# Molecular recognition of FliW by a minibinder

The target is the flagellar assembly factor FliW from Syntrophomonadaceae.

Target sequence: MKIVSTLLGELEFEEEDIIMFPAGIPAFEQEKSFLLIAMGEGVPFYYLQSALNPELCLVVANPFAFFPRYSIEIGQEELQRLDCSQREELLLYVILTVPQDFRESTANLVAPLIINQESKKGLQFIATNSDYTTRHPIFQPTQAEEQTGIAAAEEG

Starting binder: QKRIKLGGDQHYAQVEKERKFALKLDIDVAGDRAKRMAVEYKELTKERLAAARKAGDKELAERLAYALQ

All structures and changes in binding described here are computational predictions, not laboratory measurements.

## Helix 2 and the loop leading into it

The first candidate is D28E+Y41M. The binder's D28, in a loop, grazes target L8, while its Y41, in helix 2, rests on target V43, P44, F45 and F66. The pair leaves the predicted hold on the target looser, and the starting design remains the running best. E28 finds no lasting partner. M41 gives up V43 and reaches I138 and F139, while binder R48 loses its hydrogen bond to the backbone of target A65. A flexible methionine may fill this site less well than a broad ring, although this candidate cannot separate the two substitutions.

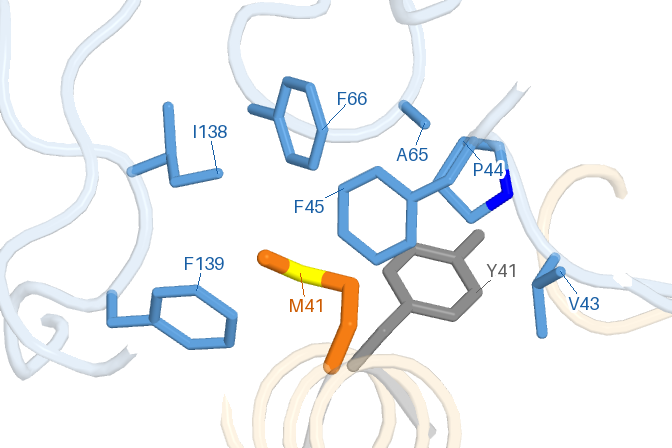
Y41M, with the old side chain in gray, the new one in orange and target residues, including V43, F45, F66 and F139, in blue. In every panel, a dashed line is a polar contact in that particular model; only those that persist from model to model count as bonds in the text.

G31S alters a binder loop residue with no persistent target contact. It is expected to leave affinity intact and is not carried forward. Serine makes no lasting contact either, so the loop seems to have room for a small side chain.

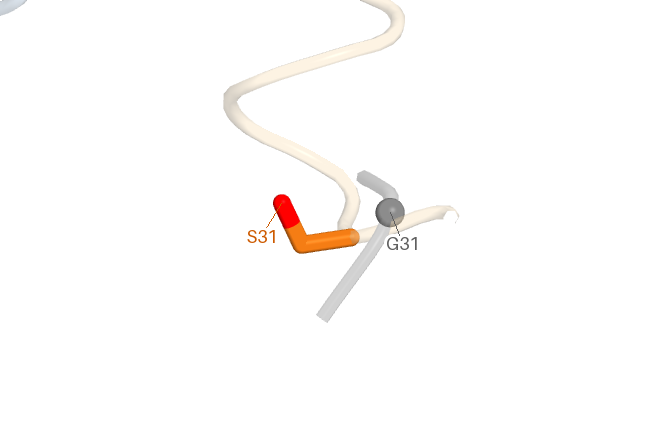
G31S, with no target residue near enough to be drawn.

## The binder's loops and helix 3

In G7M+A67Y, the binder's G7, just after strand 1, brushes target F64, Y70 and S71, and its A67, in helix 3, brushes target G42. The computed verdict is neutral for binding, and neither substitution is kept. M7 lies against S71, and Y67 meets F64 and A65, with a hydrogen bond to the F64 backbone. Meanwhile, binder H11 and Q14 lose contacts in helix 1, so gains and losses may cancel.

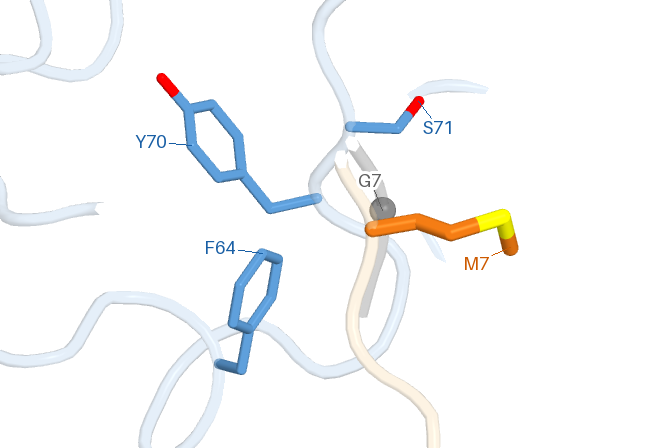
G7M beside target F64, Y70 and S71.

V29G removes a binder loop side chain that leans on target L8. The modelled hold is as it was, and the running best stands. Glycine only skims L7 and L8, which suggests that the valine's contact contributes little.

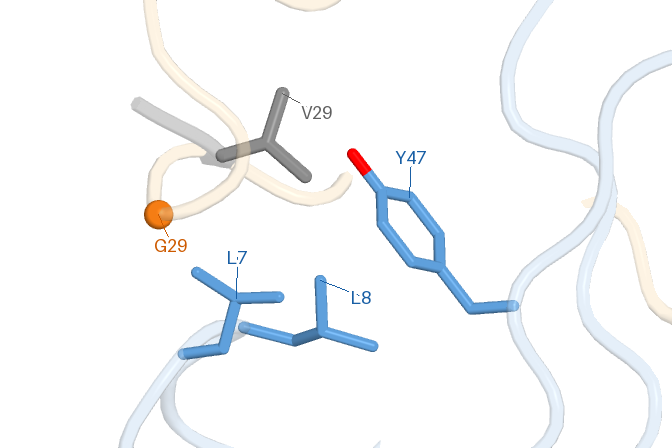
V29G near target L7, L8 and Y47.

R63H replaces a helix 3 arginine that lightly touches target P68. Affinity is expected to stay about the same, and the substitution is dropped. The histidine settles against P68, but binder E18 loses its hydrogen bond to target Y93, possibly offsetting the closer fit.

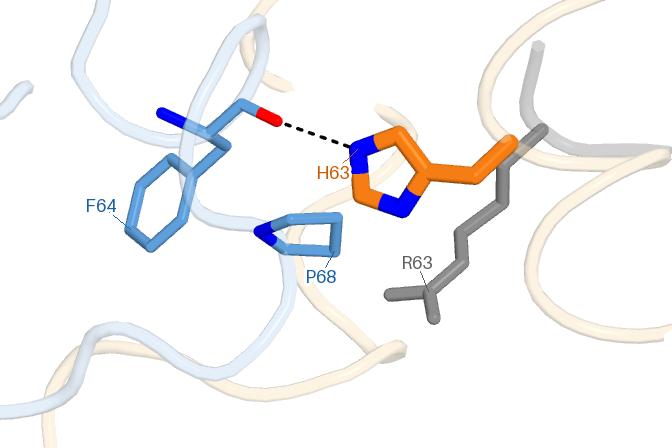
R63H with target F64 and P68.

## The nonpolar face of helix 2

Y41M now comes alone, removing the binder ring that lies on target V43, P44, F45 and F66. The prediction is destabilizing for binding, so tyrosine stays. Methionine again trades V43 for I138 and F139, and the hydrogen bonds from binder E18 to target Y93 and from binder R48 to the target's A65 backbone disappear. Y41M is thus enough to cause a decline in this background, perhaps because it disturbs how the rest of the binder sits.

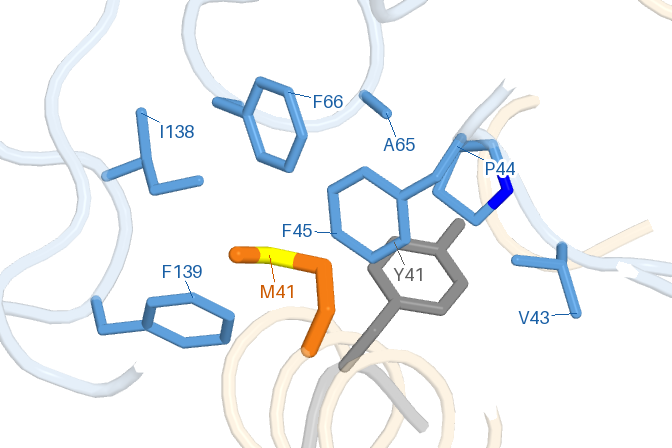
Y41M among target V43, P44, F45, F66, I138 and F139.

K2E+Y41M pairs the same replacement of the packed tyrosine with a charge reversal at binder K2, which grazes target I74, G75 and Q76. The predicted hold is looser than that of the running best, and both are discarded. E2 remains as marginal as the lysine, and M41 sits as before. A new salt bridge between binder D57 and target R69 does not rescue the candidate. Since Y41M alone gives a decline, no separate effect can be assigned to K2E.

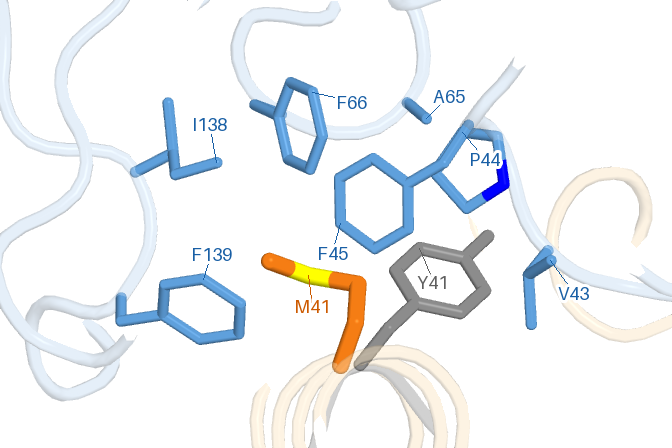
Y41M, from K2E+Y41M, beside target P44, F45, F66 and F139.

L44V shortens a binder side chain in helix 2 that contacts target F139 and P141. It is expected to preserve affinity and is not retained. Valine keeps F139 and loses P141, so the latter contact appears dispensable.

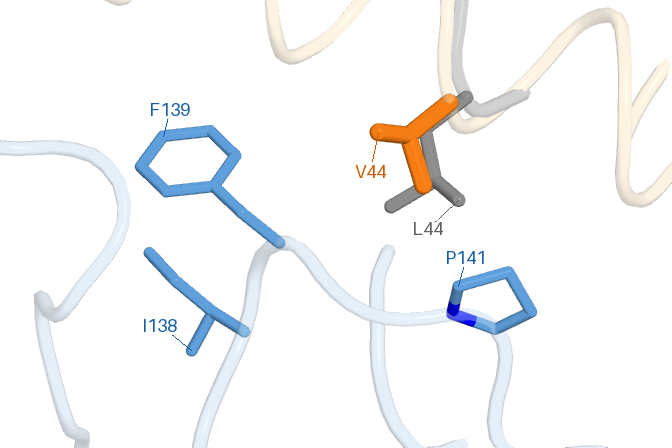
L44V facing target I138, F139 and P141.

## The N-terminal strand and its surroundings

G7S+R63N changes two lightly engaged binder residues: G7, near target F64, Y70 and S71, and R63, near target P68. The computed verdict is stabilizing for binding, and this candidate becomes the running best. S7 rests on S71, while N63 has no persistent partner. These contacts explain little, since methionine at position 7 also reached S71 in a neutral candidate. Neither substitution can be credited individually.

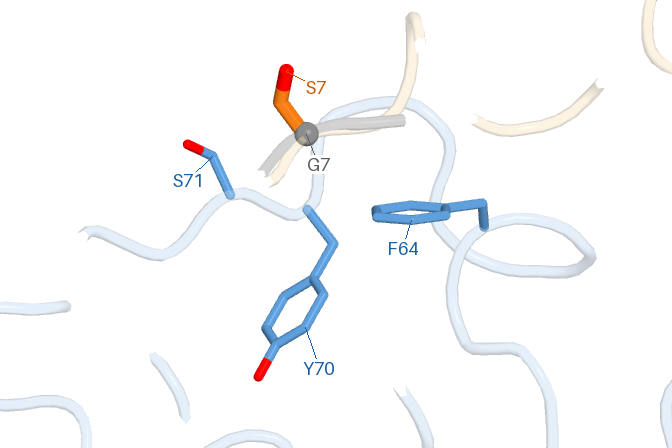
G7S next to target F64, Y70 and S71.

The next candidate is K2E+G31S. In the running best, binder K2 forms a main-chain hydrogen bond with target Q76, and binder G31 still has no steady partner. The modelled hold becomes looser, and the pair is set aside. E2 loses the hydrogen bond and only skims I74, G75 and Q76, while S31 stays unengaged. The earlier neutrality of G31S points tentatively to K2E. A negative charge may be unwelcome near the acidic residues of this region, such as target E73.

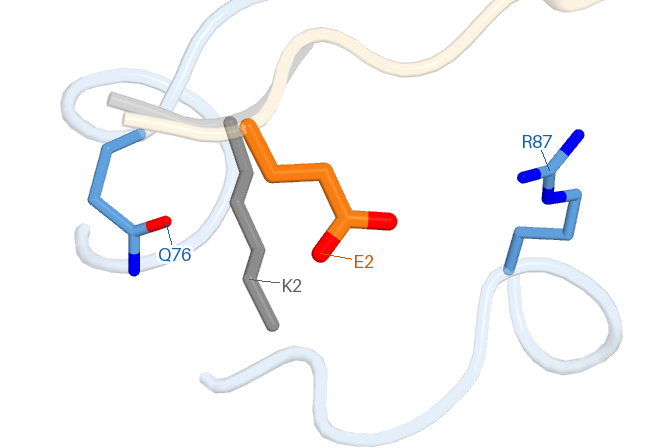
K2E with target Q76 and R87.

In L6S+K54Q, binder L6 pairs its backbone with target I72 and nestles among I72, R87, L90, L92 and I114. Binder K54, in helix 2, only brushes target E154 and G156. The pair is expected to lower affinity sharply and is not kept. S6 lies instead by F64 and bonds to the P68 backbone, and Q54 has no lasting contact. Binder I4 also loses its backbone pairing with target I74 and its packing on L79 and R87. The likely cause is that a small polar serine cannot fill the leucine's largely hydrophobic pocket, letting the strand slip.

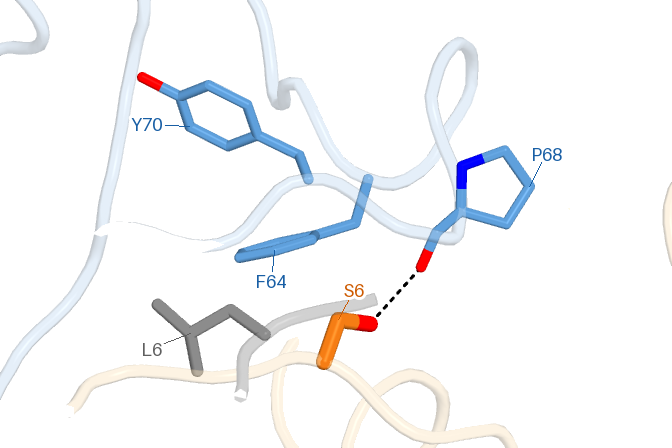
L6S near target F64, P68 and Y70, with the old binder superimposed on the new pose.

K5F+K17L replaces two binder lysines. K5, in strand 1, has a backbone hydrogen bond to target R87. K17, in helix 1, bonds to the backbone of target E88 and lies along L91 and Q117. The prediction is stabilizing for binding, and both substitutions enter the running best. F5 keeps the bond to R87 and adds packing on E73. L17 gives up the E88 bond but keeps L91 and Q117, and binder E18 now also meets L91. Nonpolar side chains may cover these surfaces at less cost than lysines, which prefer to stay hydrated, though each one's share is unknown.

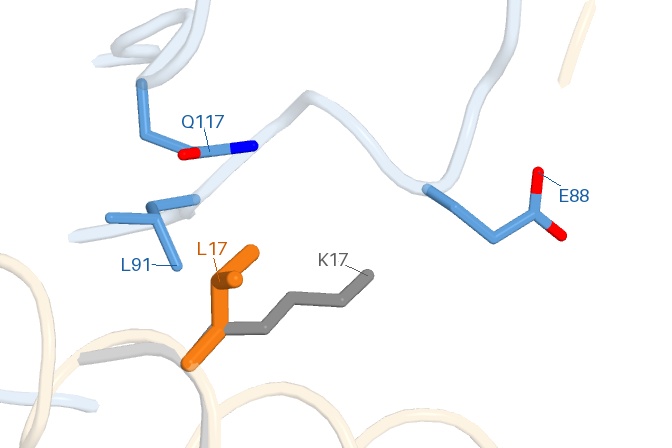
K17L against target E88, L91 and Q117.

## Helix 2 and the surface around target F102

R19Y+R36Q replaces binder R19, in helix 1, which grazes target G42, and binder R36, in helix 2, which lies on target F102. The predicted hold is much looser, so both arginines stay. Y19 just reaches Y46, and Q36 still contacts F102. The contacts do not account for so large a drop. The loss of positive charge against an acidic target, or of an arginine's attraction to an aromatic ring, may contribute.

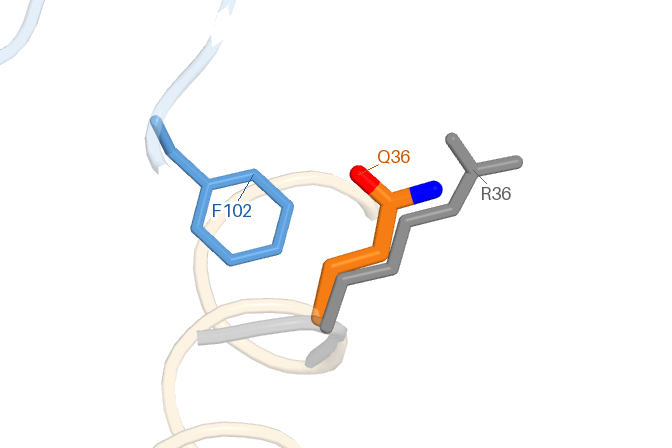
R36Q beside target F102.

Y41M is now made in the binder carrying K5F, G7S, K17L and R63N, where the tyrosine still rests on target V43, P44, F45 and F66. It is expected to raise affinity, and the candidate becomes the running best. This time methionine lies among target M39, F45, V98, F102 and F139. The pose shifts too: binder H11 gains a hydrogen bond to target N62 as binder E18 loses its own, and binder G8 gives up its backbone pairing with target Y70. The accumulated substitutions may permit an arrangement in which methionine reaches a better hydrophobic site, one it did not occupy in the starting background.

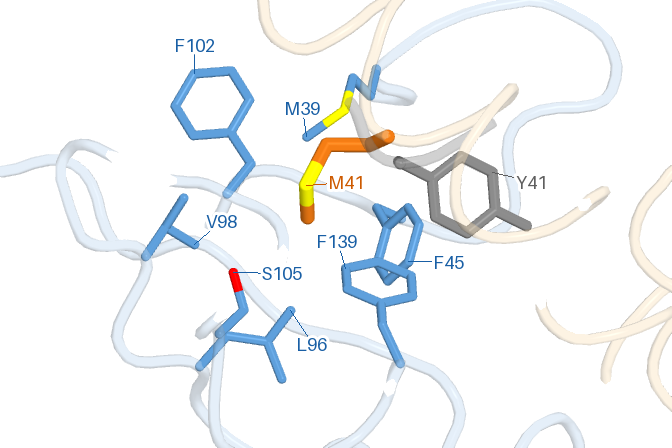
Y41M among target M39, F45, V98, F102 and F139, with the old binder superimposed on the new pose.

In V29P+E47Y, binder V29 now only skims target L8, G9 and E10, while binder E47, in helix 2, forms a salt bridge with target R103. The computed verdict is neutral for binding, and the running best is unchanged. P29 rests on L8, and the surrounding loop exchanges several contacts. Y47 loses the salt bridge and merely brushes F139. Either the bridge is worth little or the rearranged loop compensates.

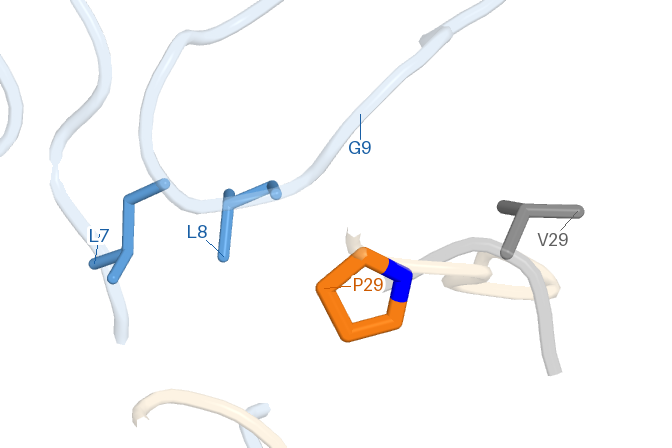
V29P near target L7, L8 and G9, with the old binder superimposed on the new pose.

L44Y+A55I enlarges two residues of the binder's helix 2. L44 contacts target F102, R103 and F139, and A55 contacts target E145. The modelled hold stays as it was, and neither is adopted. Y44 keeps the leucine's partners, I55 meets G149 instead of E145, and binder M41 loses target V98. Together with L44V, this suggests that position 44 accepts a range of sizes without rewarding bulk.

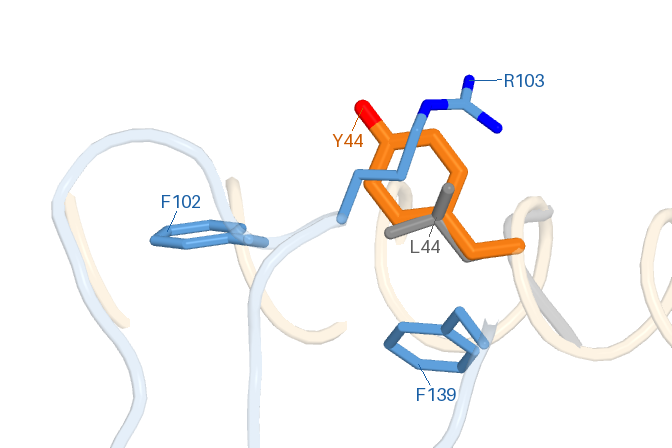
L44Y with target F102, R103 and F139.

## Strand 1 and the contacts of helices 2 and 3

L6D+L68P alters binder L6, paired with target I72 and lodged in the pocket lined by L90, L92 and I114, and binder L68, in helix 3, which brushes target G42 and P44. Affinity is expected to fall steeply, and both leucines stay. D6 leaves the pocket for S71, and P68 of the binder gains a backbone hydrogen bond with target G42. The strand slips out of register: binder R3 and F5 now pair with target I74 and I72, and binder K2 loses target Q76. Burying aspartate is costly, and the parallel with L6S implicates position 6, although proline could also disturb helix 3.

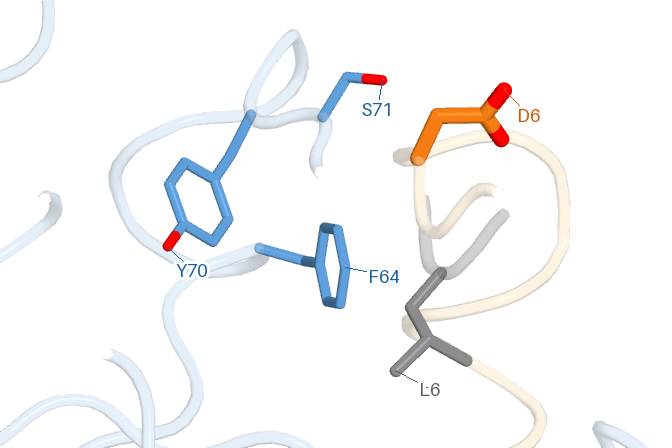
L6D near target F64, Y70 and S71, with the old binder superimposed on the new pose.

R48K changes a binder residue in helix 2 that lies on target F139 and forms a salt bridge with E145. The prediction is neutral for binding, and arginine is retained. Lysine preserves the bridge and bonds to the backbone of target Q140, so either positive side chain seems adequate.

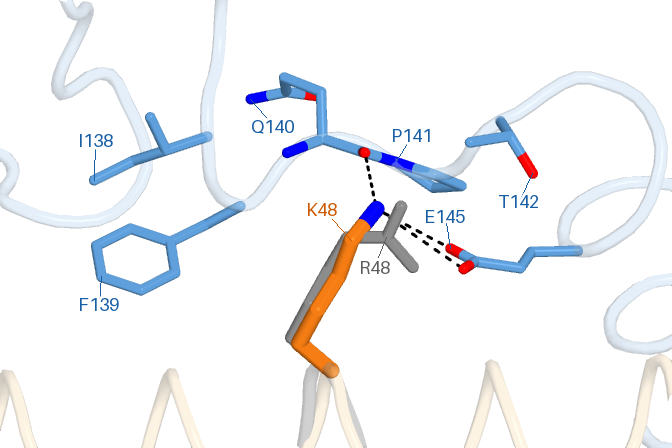
R48K with target F139, Q140 and E145.

## The assembled interface

The best design overall carries K5F+G7S+K17L+Y41M+R63N. Its predicted binding is far better than that of the starting design, and its interface is modelled with confidence.

Final binder: QKRIFLSGDQHYAQVELERKFALKLDIDVAGDRAKRMAVEMKELTKERLAAARKAGDKELAENLAYALQ

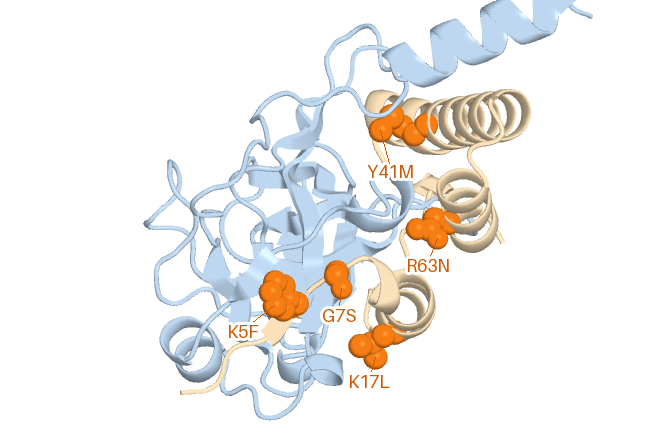
The final complex, with the target in pale blue, the binder in pale orange and the side chains that differ from the start as orange spheres.

The predictions favor a binder strand that pairs with target I72 and I74, with I4 packed on target L79 and R87 and a leucine at position 6 filling the pocket at L90, L92 and I114. In helix 1, binder Q14 and E18 supply hydrogen bonds to target L92, Y46 and Y93, while binder F21 and the nearby L23 cover the surface around target L36 and I37. These helix 1 and loop contacts persist from start to finish, though no substitution tests them directly.

Nonpolar residues at binder positions 5 and 17 are favored as a pair, as are serine at 7 and asparagine at 63. Helix 2 presents hydrophobic side chains to target F45, F102 and F139, with methionine preferred at position 41 only in the later background. Position 44 tolerates valine or tyrosine, and position 48 accepts either arginine or lysine opposite target E145.

The predictions argue most strongly against serine or aspartate at binder position 6 and against replacing R19 and R36 together, and more tentatively against glutamate at position 2. Extra contacts at the edges of the interface bring little predicted benefit by themselves.